The target is the Holliday junction resolvase of Methanobacterium.

Target sequence: MRKKIFENSGSADKIHDELIRSVVTQLEGKGFMVRANHIHHPNGTPRTVKGYTPDIHAFKNLKEIIIEVETCKTIHSDNLLKWRRFSFNNGRRFWLVVPPCCKESAEMKKEVFNLPMEVYCSNLNGKLDKVNV

Starting minibinder: MFLERFNRMLDVFEAEVKGGPTKEEKELTAIMRRLAKEVERLMEEIENSSDGKDAEKLEKKLLKLLEQLFAYVDKYLEIKRAQKAAEQ

Modelled complex:
Amino acid sequence: MRKKIFENSGSADKIHDELIRSVVTQLEGKGFMVRANHIHHPNGTPRTVKGYTPDIHAFKNLKEIIIEVETCKTIHSDNLLKWRRFSFNNGRRFWLVVPPCCKESAEMKKEVFNLPMEVYCSNLNGKLDKVNV
Amino acid sequence: MFLERFNRMLDVFEAEVKGGPTKEEKELTAIMRRLAKEVERLMEEIENSSDGKDAEKLEKKLLKLLEQLFAYVDKYLEIKRAQKAAEQ
Repeated sequence: MRKKIFENSGSADKIHDELIRSVVTQLEGKGFMVRANHIHHPNGTPRTVKGYTPDIHAFKNLKEIIIEVETCKTIHSDNLLKWRRFSFNNGRRFWLVVPPCCKESAEMKKEVFNLPMEVYCSNLNGKLDKVNV
Repeated sequence: MFLERFNRMLDVFEAEVKGGPTKEEKELTAIMRRLAKEVERLMEEIENSSDGKDAEKLEKKLLKLLEQLFAYVDKYLEIKRAQKAAEQ
């Protein structure tokens, strides 16, 4: 099975960064203060959490969220340790954001590894929607 | 734990198919169940290891096996997605 729309050799990093930018824009529109990795965000990069730098850190009032963005190419890479460390942190919420094409696989990973992460779905131009409301 | 959760999720997906799973689906789930058993065995081996260097080697092997397993999961879920679209 081939998915040509958002996959070619070398474009995965660009799609990843564009998803980060889309999520950042949506969160800032909701009043969050955001730091982001990879996209040269004016507020700088997020602080390291348990040895890993999250893609996005969002803060509003008492709500703090760390966020990882995966593409359908990267979701099966060596990410499990990072997701566990982000899932079991000191009181911060952890979101995993994925494109629609791999939302079921992300939910399956959440369930089988018993991770308290929240899975959200977004495409490059779409709204950020929680999976399994 | 892992194996039980994984098999439970597959059982749910298989129960959703009217008339039972197809031959292709049975072949895929059989592969996934076998790989999930190996994942569980490696997790137990890692937990029982007292040598940090051996644990690191086993963890690397585990991650590659998980990558394999979830590649099959993706293929299976694509088939299920196509079936639901066709039933509309």

All structures are computed, and every change in binding reflects a model's prediction for the interface rather than a measurement.

The first candidate carries R5Y/E78S and is, by the model's reckoning, a much weaker binder than the starting design. R5, in the binder's first helix, lies against target V112 and N114, while E78, in the third, has no stable contact. The variant cannot be placed reliably on the target. Losing the arginine is the likelier cause, although the substitutions are not separated.

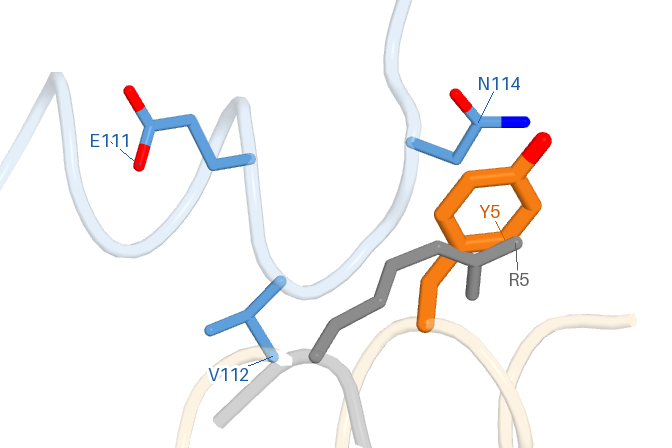
R5Y beside target E111, V112 and N114, with the old side chain in gray, the new one in orange and target residues in blue. Only one of the repeated predictions is pictured each time, with dashes for its possible hydrogen bonds; the text counts only contacts that most of the models share.

F6N brings a probable large impairment. In the starting design, F6 of the first helix rests on target M108 and V112, and with asparagine the model finds no dependable binding mode. A small polar amide is presumably a poor cover for these hydrophobic side chains.

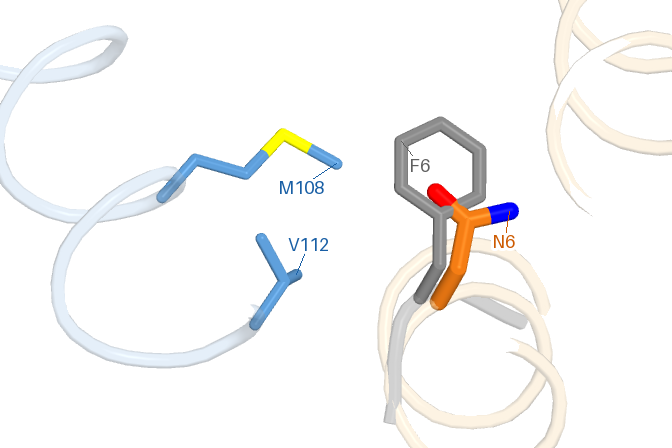
F6N near target M108 and V112, with the variant overlaid on the earlier pose.

With F6M/R81I, predicted affinity falls steeply, and the binder's placement is again uncertain. Methionine keeps position 6 hydrophobic but lacks the ring. In the third helix, isoleucine cannot reproduce R81's salt bridge to target E104 or its hydrogen bond to the C101 backbone. Either change could be responsible.

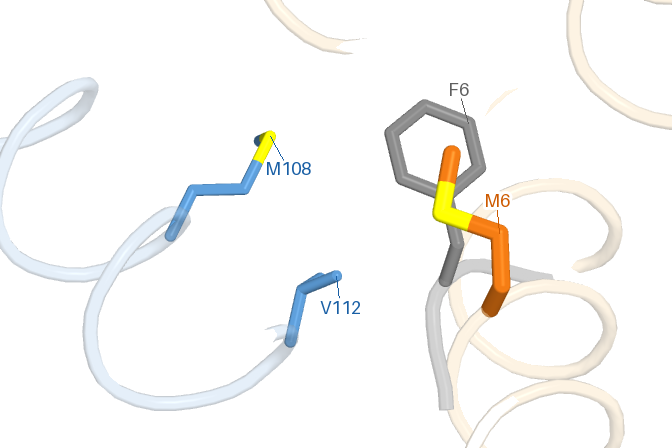
F6M with target M108 and V112.

The model rates V12K a stronger binder than the starting design. V12, in the first helix, has no lasting contact, whereas the longer lysine just reaches V133, the last residue of the target chain. Its amine may find a polar partner there, though so light a contact is only a tentative explanation. Binder F70 meanwhile loses contact with target H76. V12K is carried forward.

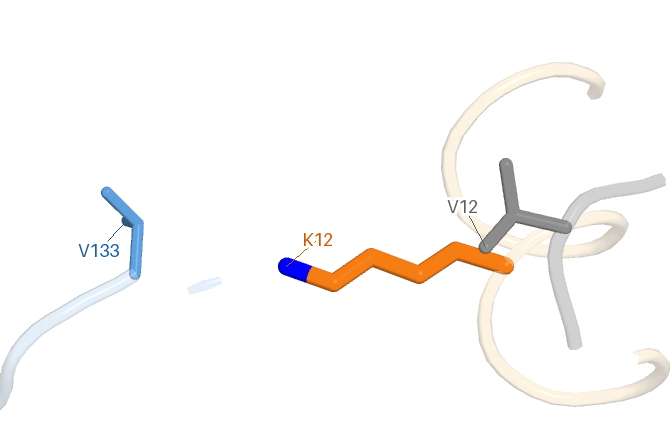
V12K with target V133.

Adding E47A/K80W yields a probable large improvement. Position 47, in the second helix, stays clear of the target before and after. In the third helix, K80 has no stable contact, but tryptophan lies against target E104, and binder L10 now meets M108. The broad indole plausibly extends the buried surface, although a contribution from E47A cannot be excluded. Both substitutions are retained.

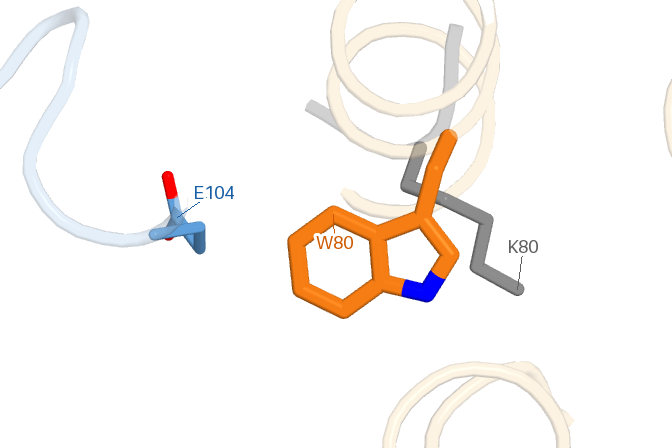
K80W with target E104.

With E16Q, predicted affinity rises. E16, in the first helix, makes no consistent contact, and glutamine only grazes target V133. Elsewhere, binder M9 gains contact with E107, and F70 returns to H76. Removing a negative charge near the target's chain end and acidic residues may ease repulsion. E16Q joins the best design so far.

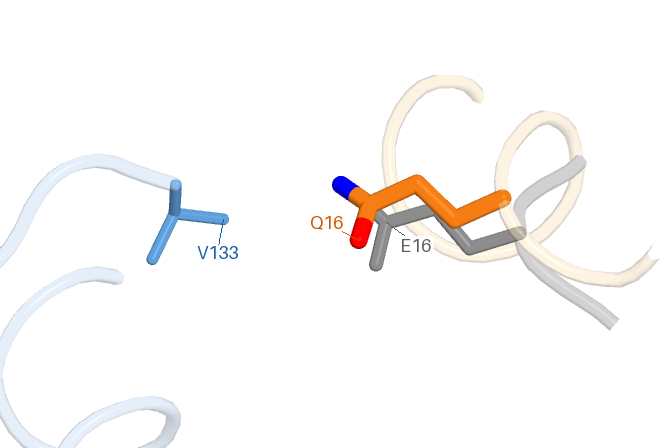
E16Q with target V133.

The M9F candidate is modelled as a weaker binder than the best design so far. M9, in the first helix, lies across target E107, M108 and E111. Phenylalanine keeps these contacts and adds V133, and binder F70 gains M108, but L10 loses it. The rigid ring may fit less well than flexible methionine despite its wider reach.

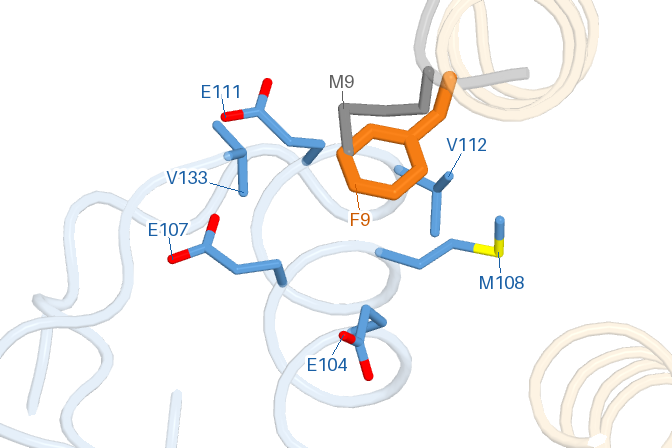
M9F among target E107, M108, E111 and V133.

For V73F, the prediction is a large impairment. Both side chains touch target M108 from the third helix, but with phenylalanine, binder M9 loses E107, L10 loses M108 and L77 loses S105. This suggests that the ring is too bulky for the space and disturbs packing along both contacting helices.

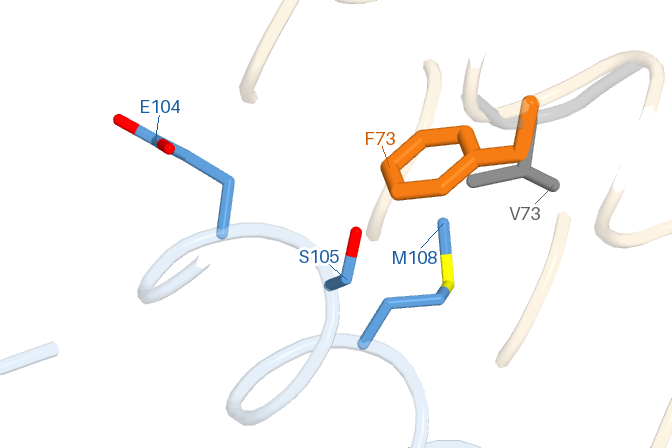
V73F with target E104, S105 and M108.

R81M lowers the predicted affinity. Methionine still lies against target E104 but forms neither the salt bridge nor the hydrogen bond to the C101 backbone. The M9 contact with E107 and the F70 contact with H76 also lapse. Arginine's charged tip therefore appears to contribute something that a long nonpolar chain cannot.

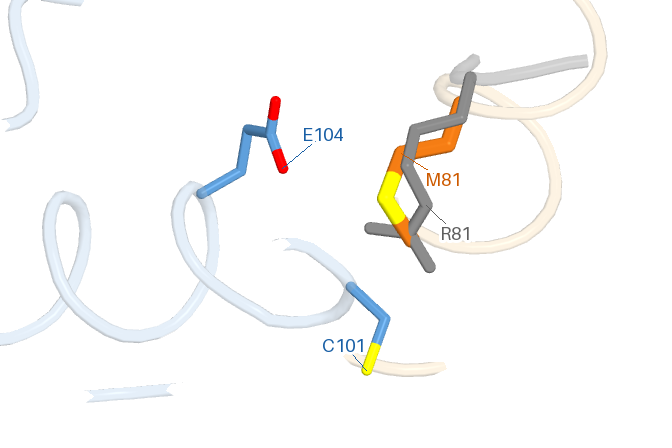
R81M with target C101 and E104.

The model judges F70S/R81A a much weaker binder than the best design so far. F70, in the third helix, spans target H76, K109 and F113. Serine hydrogen-bonds to K109 and still touches F113, while alanine at 81 has no stable contact. The binder shifts, losing R5's hydrogen bonds to the target backbone and F2's contact with F113, and bringing its E67 near the like-charged target D78. Both truncations may contribute.

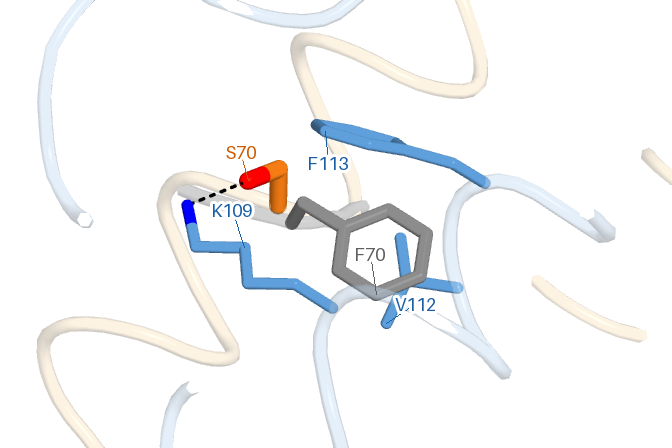
F70S with target K109, V112 and F113, with the old binder overlaid on the new pose.

M9R is a probable impairment. Arginine forms salt bridges with target E107 and E111 and still touches M108, yet binder L10 loses M108 and F70 loses H76. As with M9F, new contacts come with the loss of L10's packing. Methionine's fit may matter more here than charge pairing, which often gains little when exposed to water.

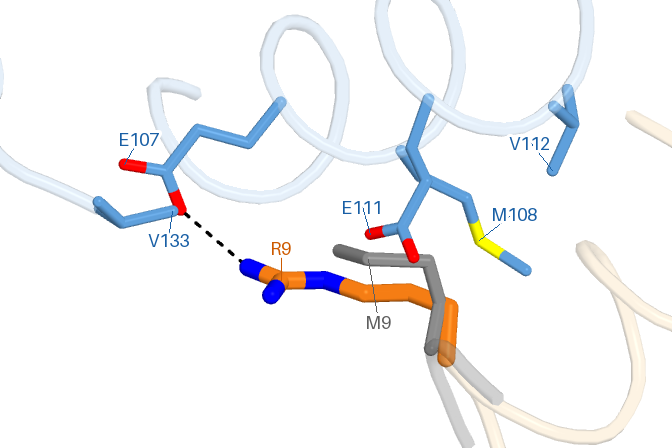
M9R among target E107, M108 and E111.

With E78V, predicted affinity is essentially maintained, and the substitution is not kept. Neither residue engages the target. This tolerance points further toward R5Y as the cause of the R5Y/E78S result, although serine itself is not tested alone.

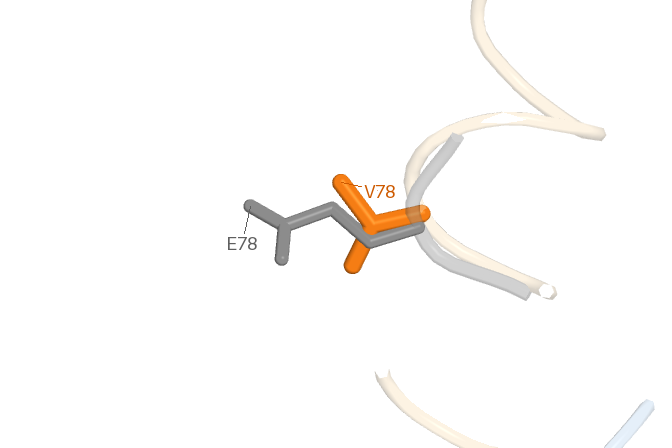
E78V, with no target residue near enough to be drawn.

By the model's estimate, K75Q binds about as well as the best design so far, which stays unchanged. This third-helix position has no persistent contact as either lysine or glutamine, so its charge seems to matter little.

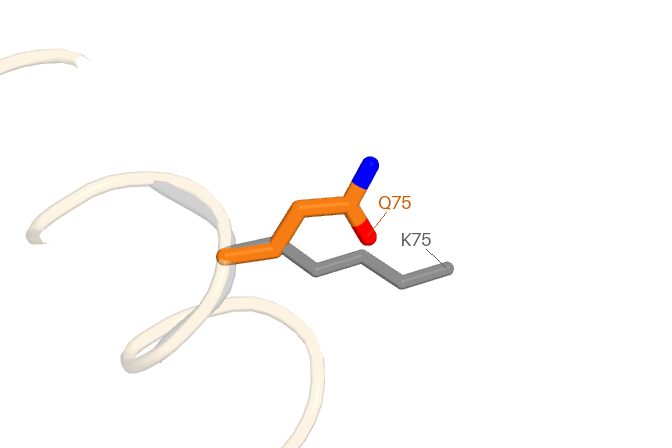
K75Q, with no target residue close enough to show.

L66V probably makes little difference and is not adopted. Valine preserves leucine's contact with target F113 from the third helix, while binder M43 gains contact with F113 and F70 with V112. These neighbors may compensate for the shorter side chain.

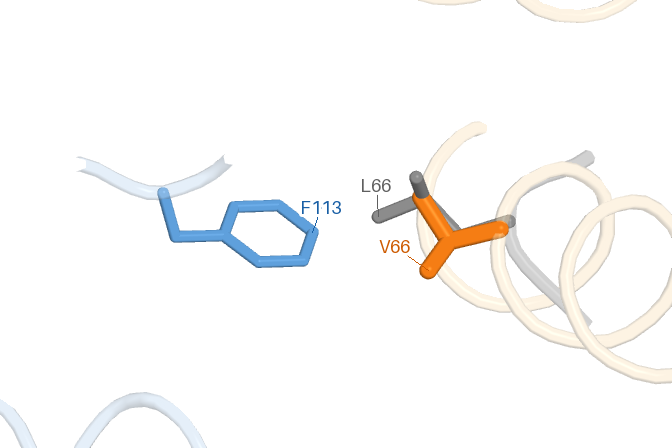
L66V with target F113.

L66Y leaves predicted affinity about level and is not retained. Tyrosine also rests on target F113. With valine, leucine and tyrosine faring alike, position 66 appears to accommodate nonpolar surfaces of quite different sizes.

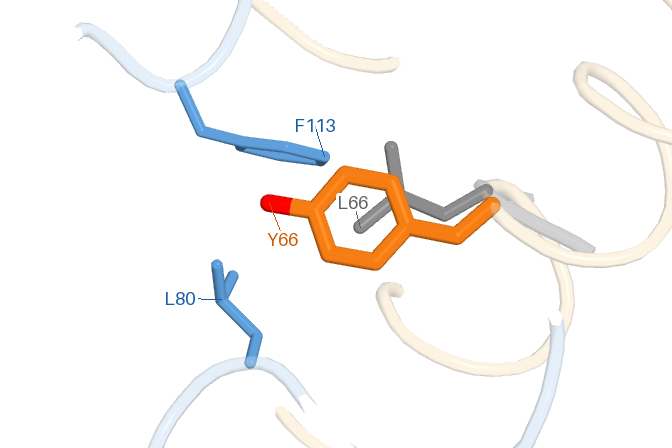
L66Y with target L80 and F113.

F13L/V73F is computed to bind far more weakly than the best design so far, with no reliable placement on the target. F13, in the first helix, normally contacts target E104 and V133, and V73 contacts M108. Because V73F alone causes a large predicted loss, this candidate says little about leucine at 13.

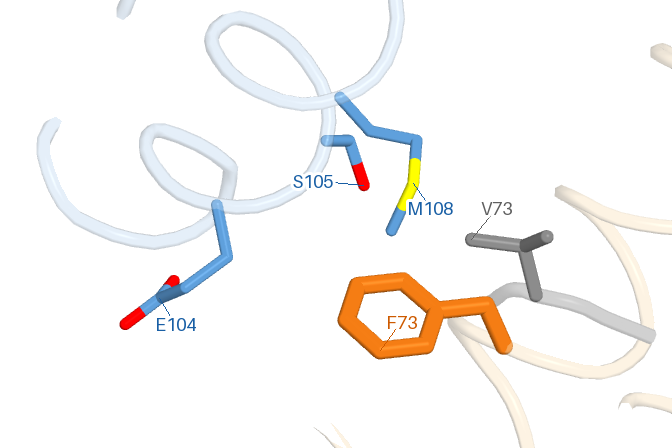
V73F of the F13L/V73F candidate, with target E104, S105 and M108.

For F2Y, a large impairment is likely. F2, at the start of the first helix, rests on target V112 and F113. Tyrosine instead hydrogen-bonds to the V112 backbone and lies against N114. The binder shifts, and R5 trades its hydrogen bonds to the E111 and V112 backbone for a salt bridge with E111 and a hydrogen bond to N114. The added hydroxyl seems to draw the ring out of its hydrophobic site.

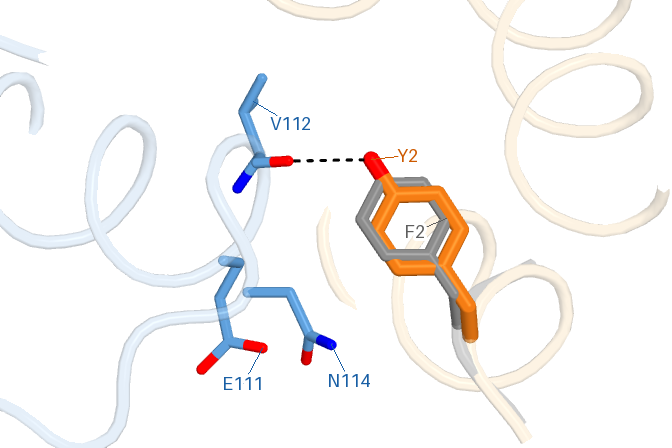
F2Y with target E111, V112 and N114, with the old binder overlaid on the new pose.

With M9F/V73F, predicted affinity declines. Both rings keep their predecessors' contacts, and the binder gains an R8 salt bridge to target E111 and an F70 contact with M108. However, L10 loses M108, L77 loses S105 and W80 loses E104, consistent with crowding around M108. The contacts do not clearly explain why the decline is milder than with V73F alone.

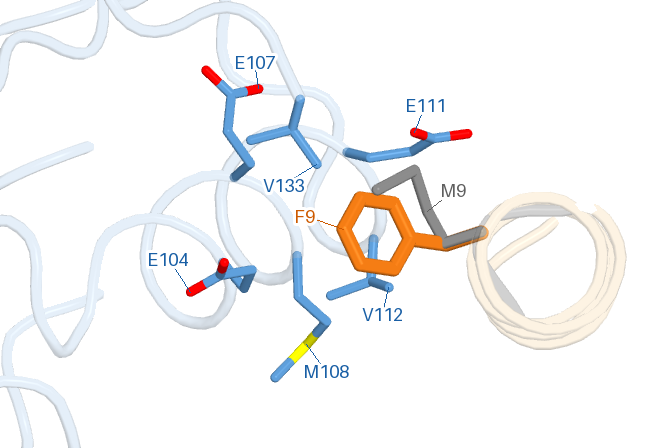
M9F of the M9F/V73F candidate, among target E107, M108 and E111.

The model makes F70Y a much weaker binder than the best design so far and cannot settle on a binding mode. Phenylalanine here sits against target H76, K109 and F113. Tyrosine adds only a hydroxyl, which may lack either room or a hydrogen-bonding partner in this site.

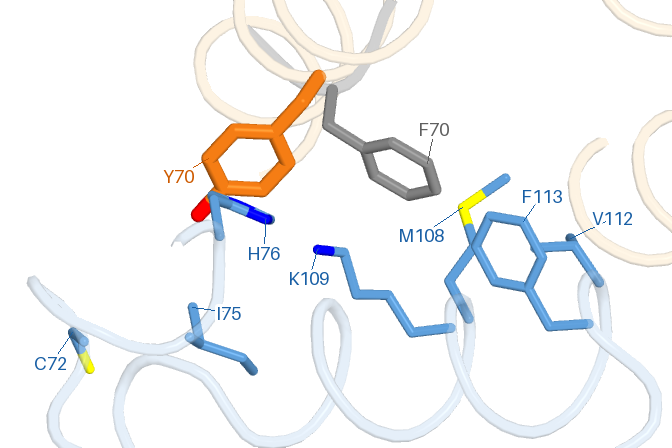
F70Y near target H76, K109 and F113, with the variant overlaid on the earlier pose.

The best design overall carries V12K/E16Q/E47A/K80W. It has a confidently modelled interface and is predicted to bind far better than the starting design.

Final sequence: MFLERFNRMLDKFEAQVKGGPTKEEKELTAIMRRLAKEVERLMEEIANSSDGKDAEKLEKKLLKLLEQLFAYVDKYLEIWRAQKAAEQ

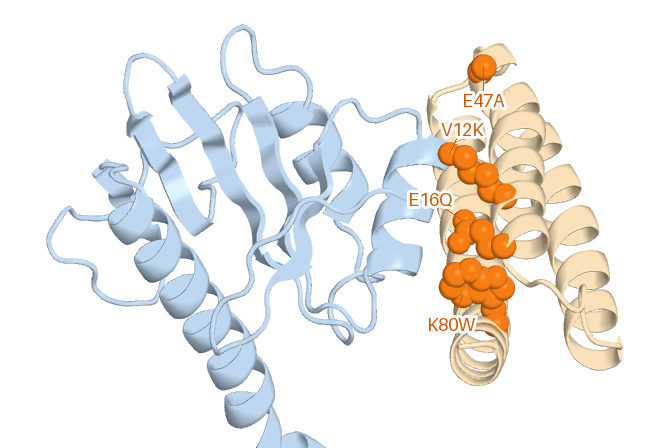
The final complex, with the target in pale blue, the binder in pale orange and the side chains that differ from the start as orange spheres.

The predictions favor a binder whose first and third helices cover the target's helical stretch from E104 to F113, especially the hydrophobic M108, V112 and F113. Phenylalanine is preferred at binder positions 2, 6 and 70, and even a tyrosine hydroxyl is costly at 2 and 70. Around M108, the model favors flexible methionine at 9 and compact valine at 73, with L10 in contact. Position 66 accepts several sizes of side chain against F113, while 75 and 78 tolerate the single changes tried.

Around this core, the predictions favor arginine at 81 for target E104 and the C101 backbone, and probably arginine at 5 for the backbone of E111 and V112. Binder D74 hydrogen-bonds to H76 and S105, but is never varied. The predicted gains come from the margins: lysine at 12, which hydrogen-bonds to the V133 backbone in the final model, neutral glutamine at 16, and tryptophan at 80 against E104, tested only together with E47A. The model disfavors extra bulk around M108, polar groups on the core aromatic positions, and new salt bridges or hydrogen bonds obtained at the expense of existing packing.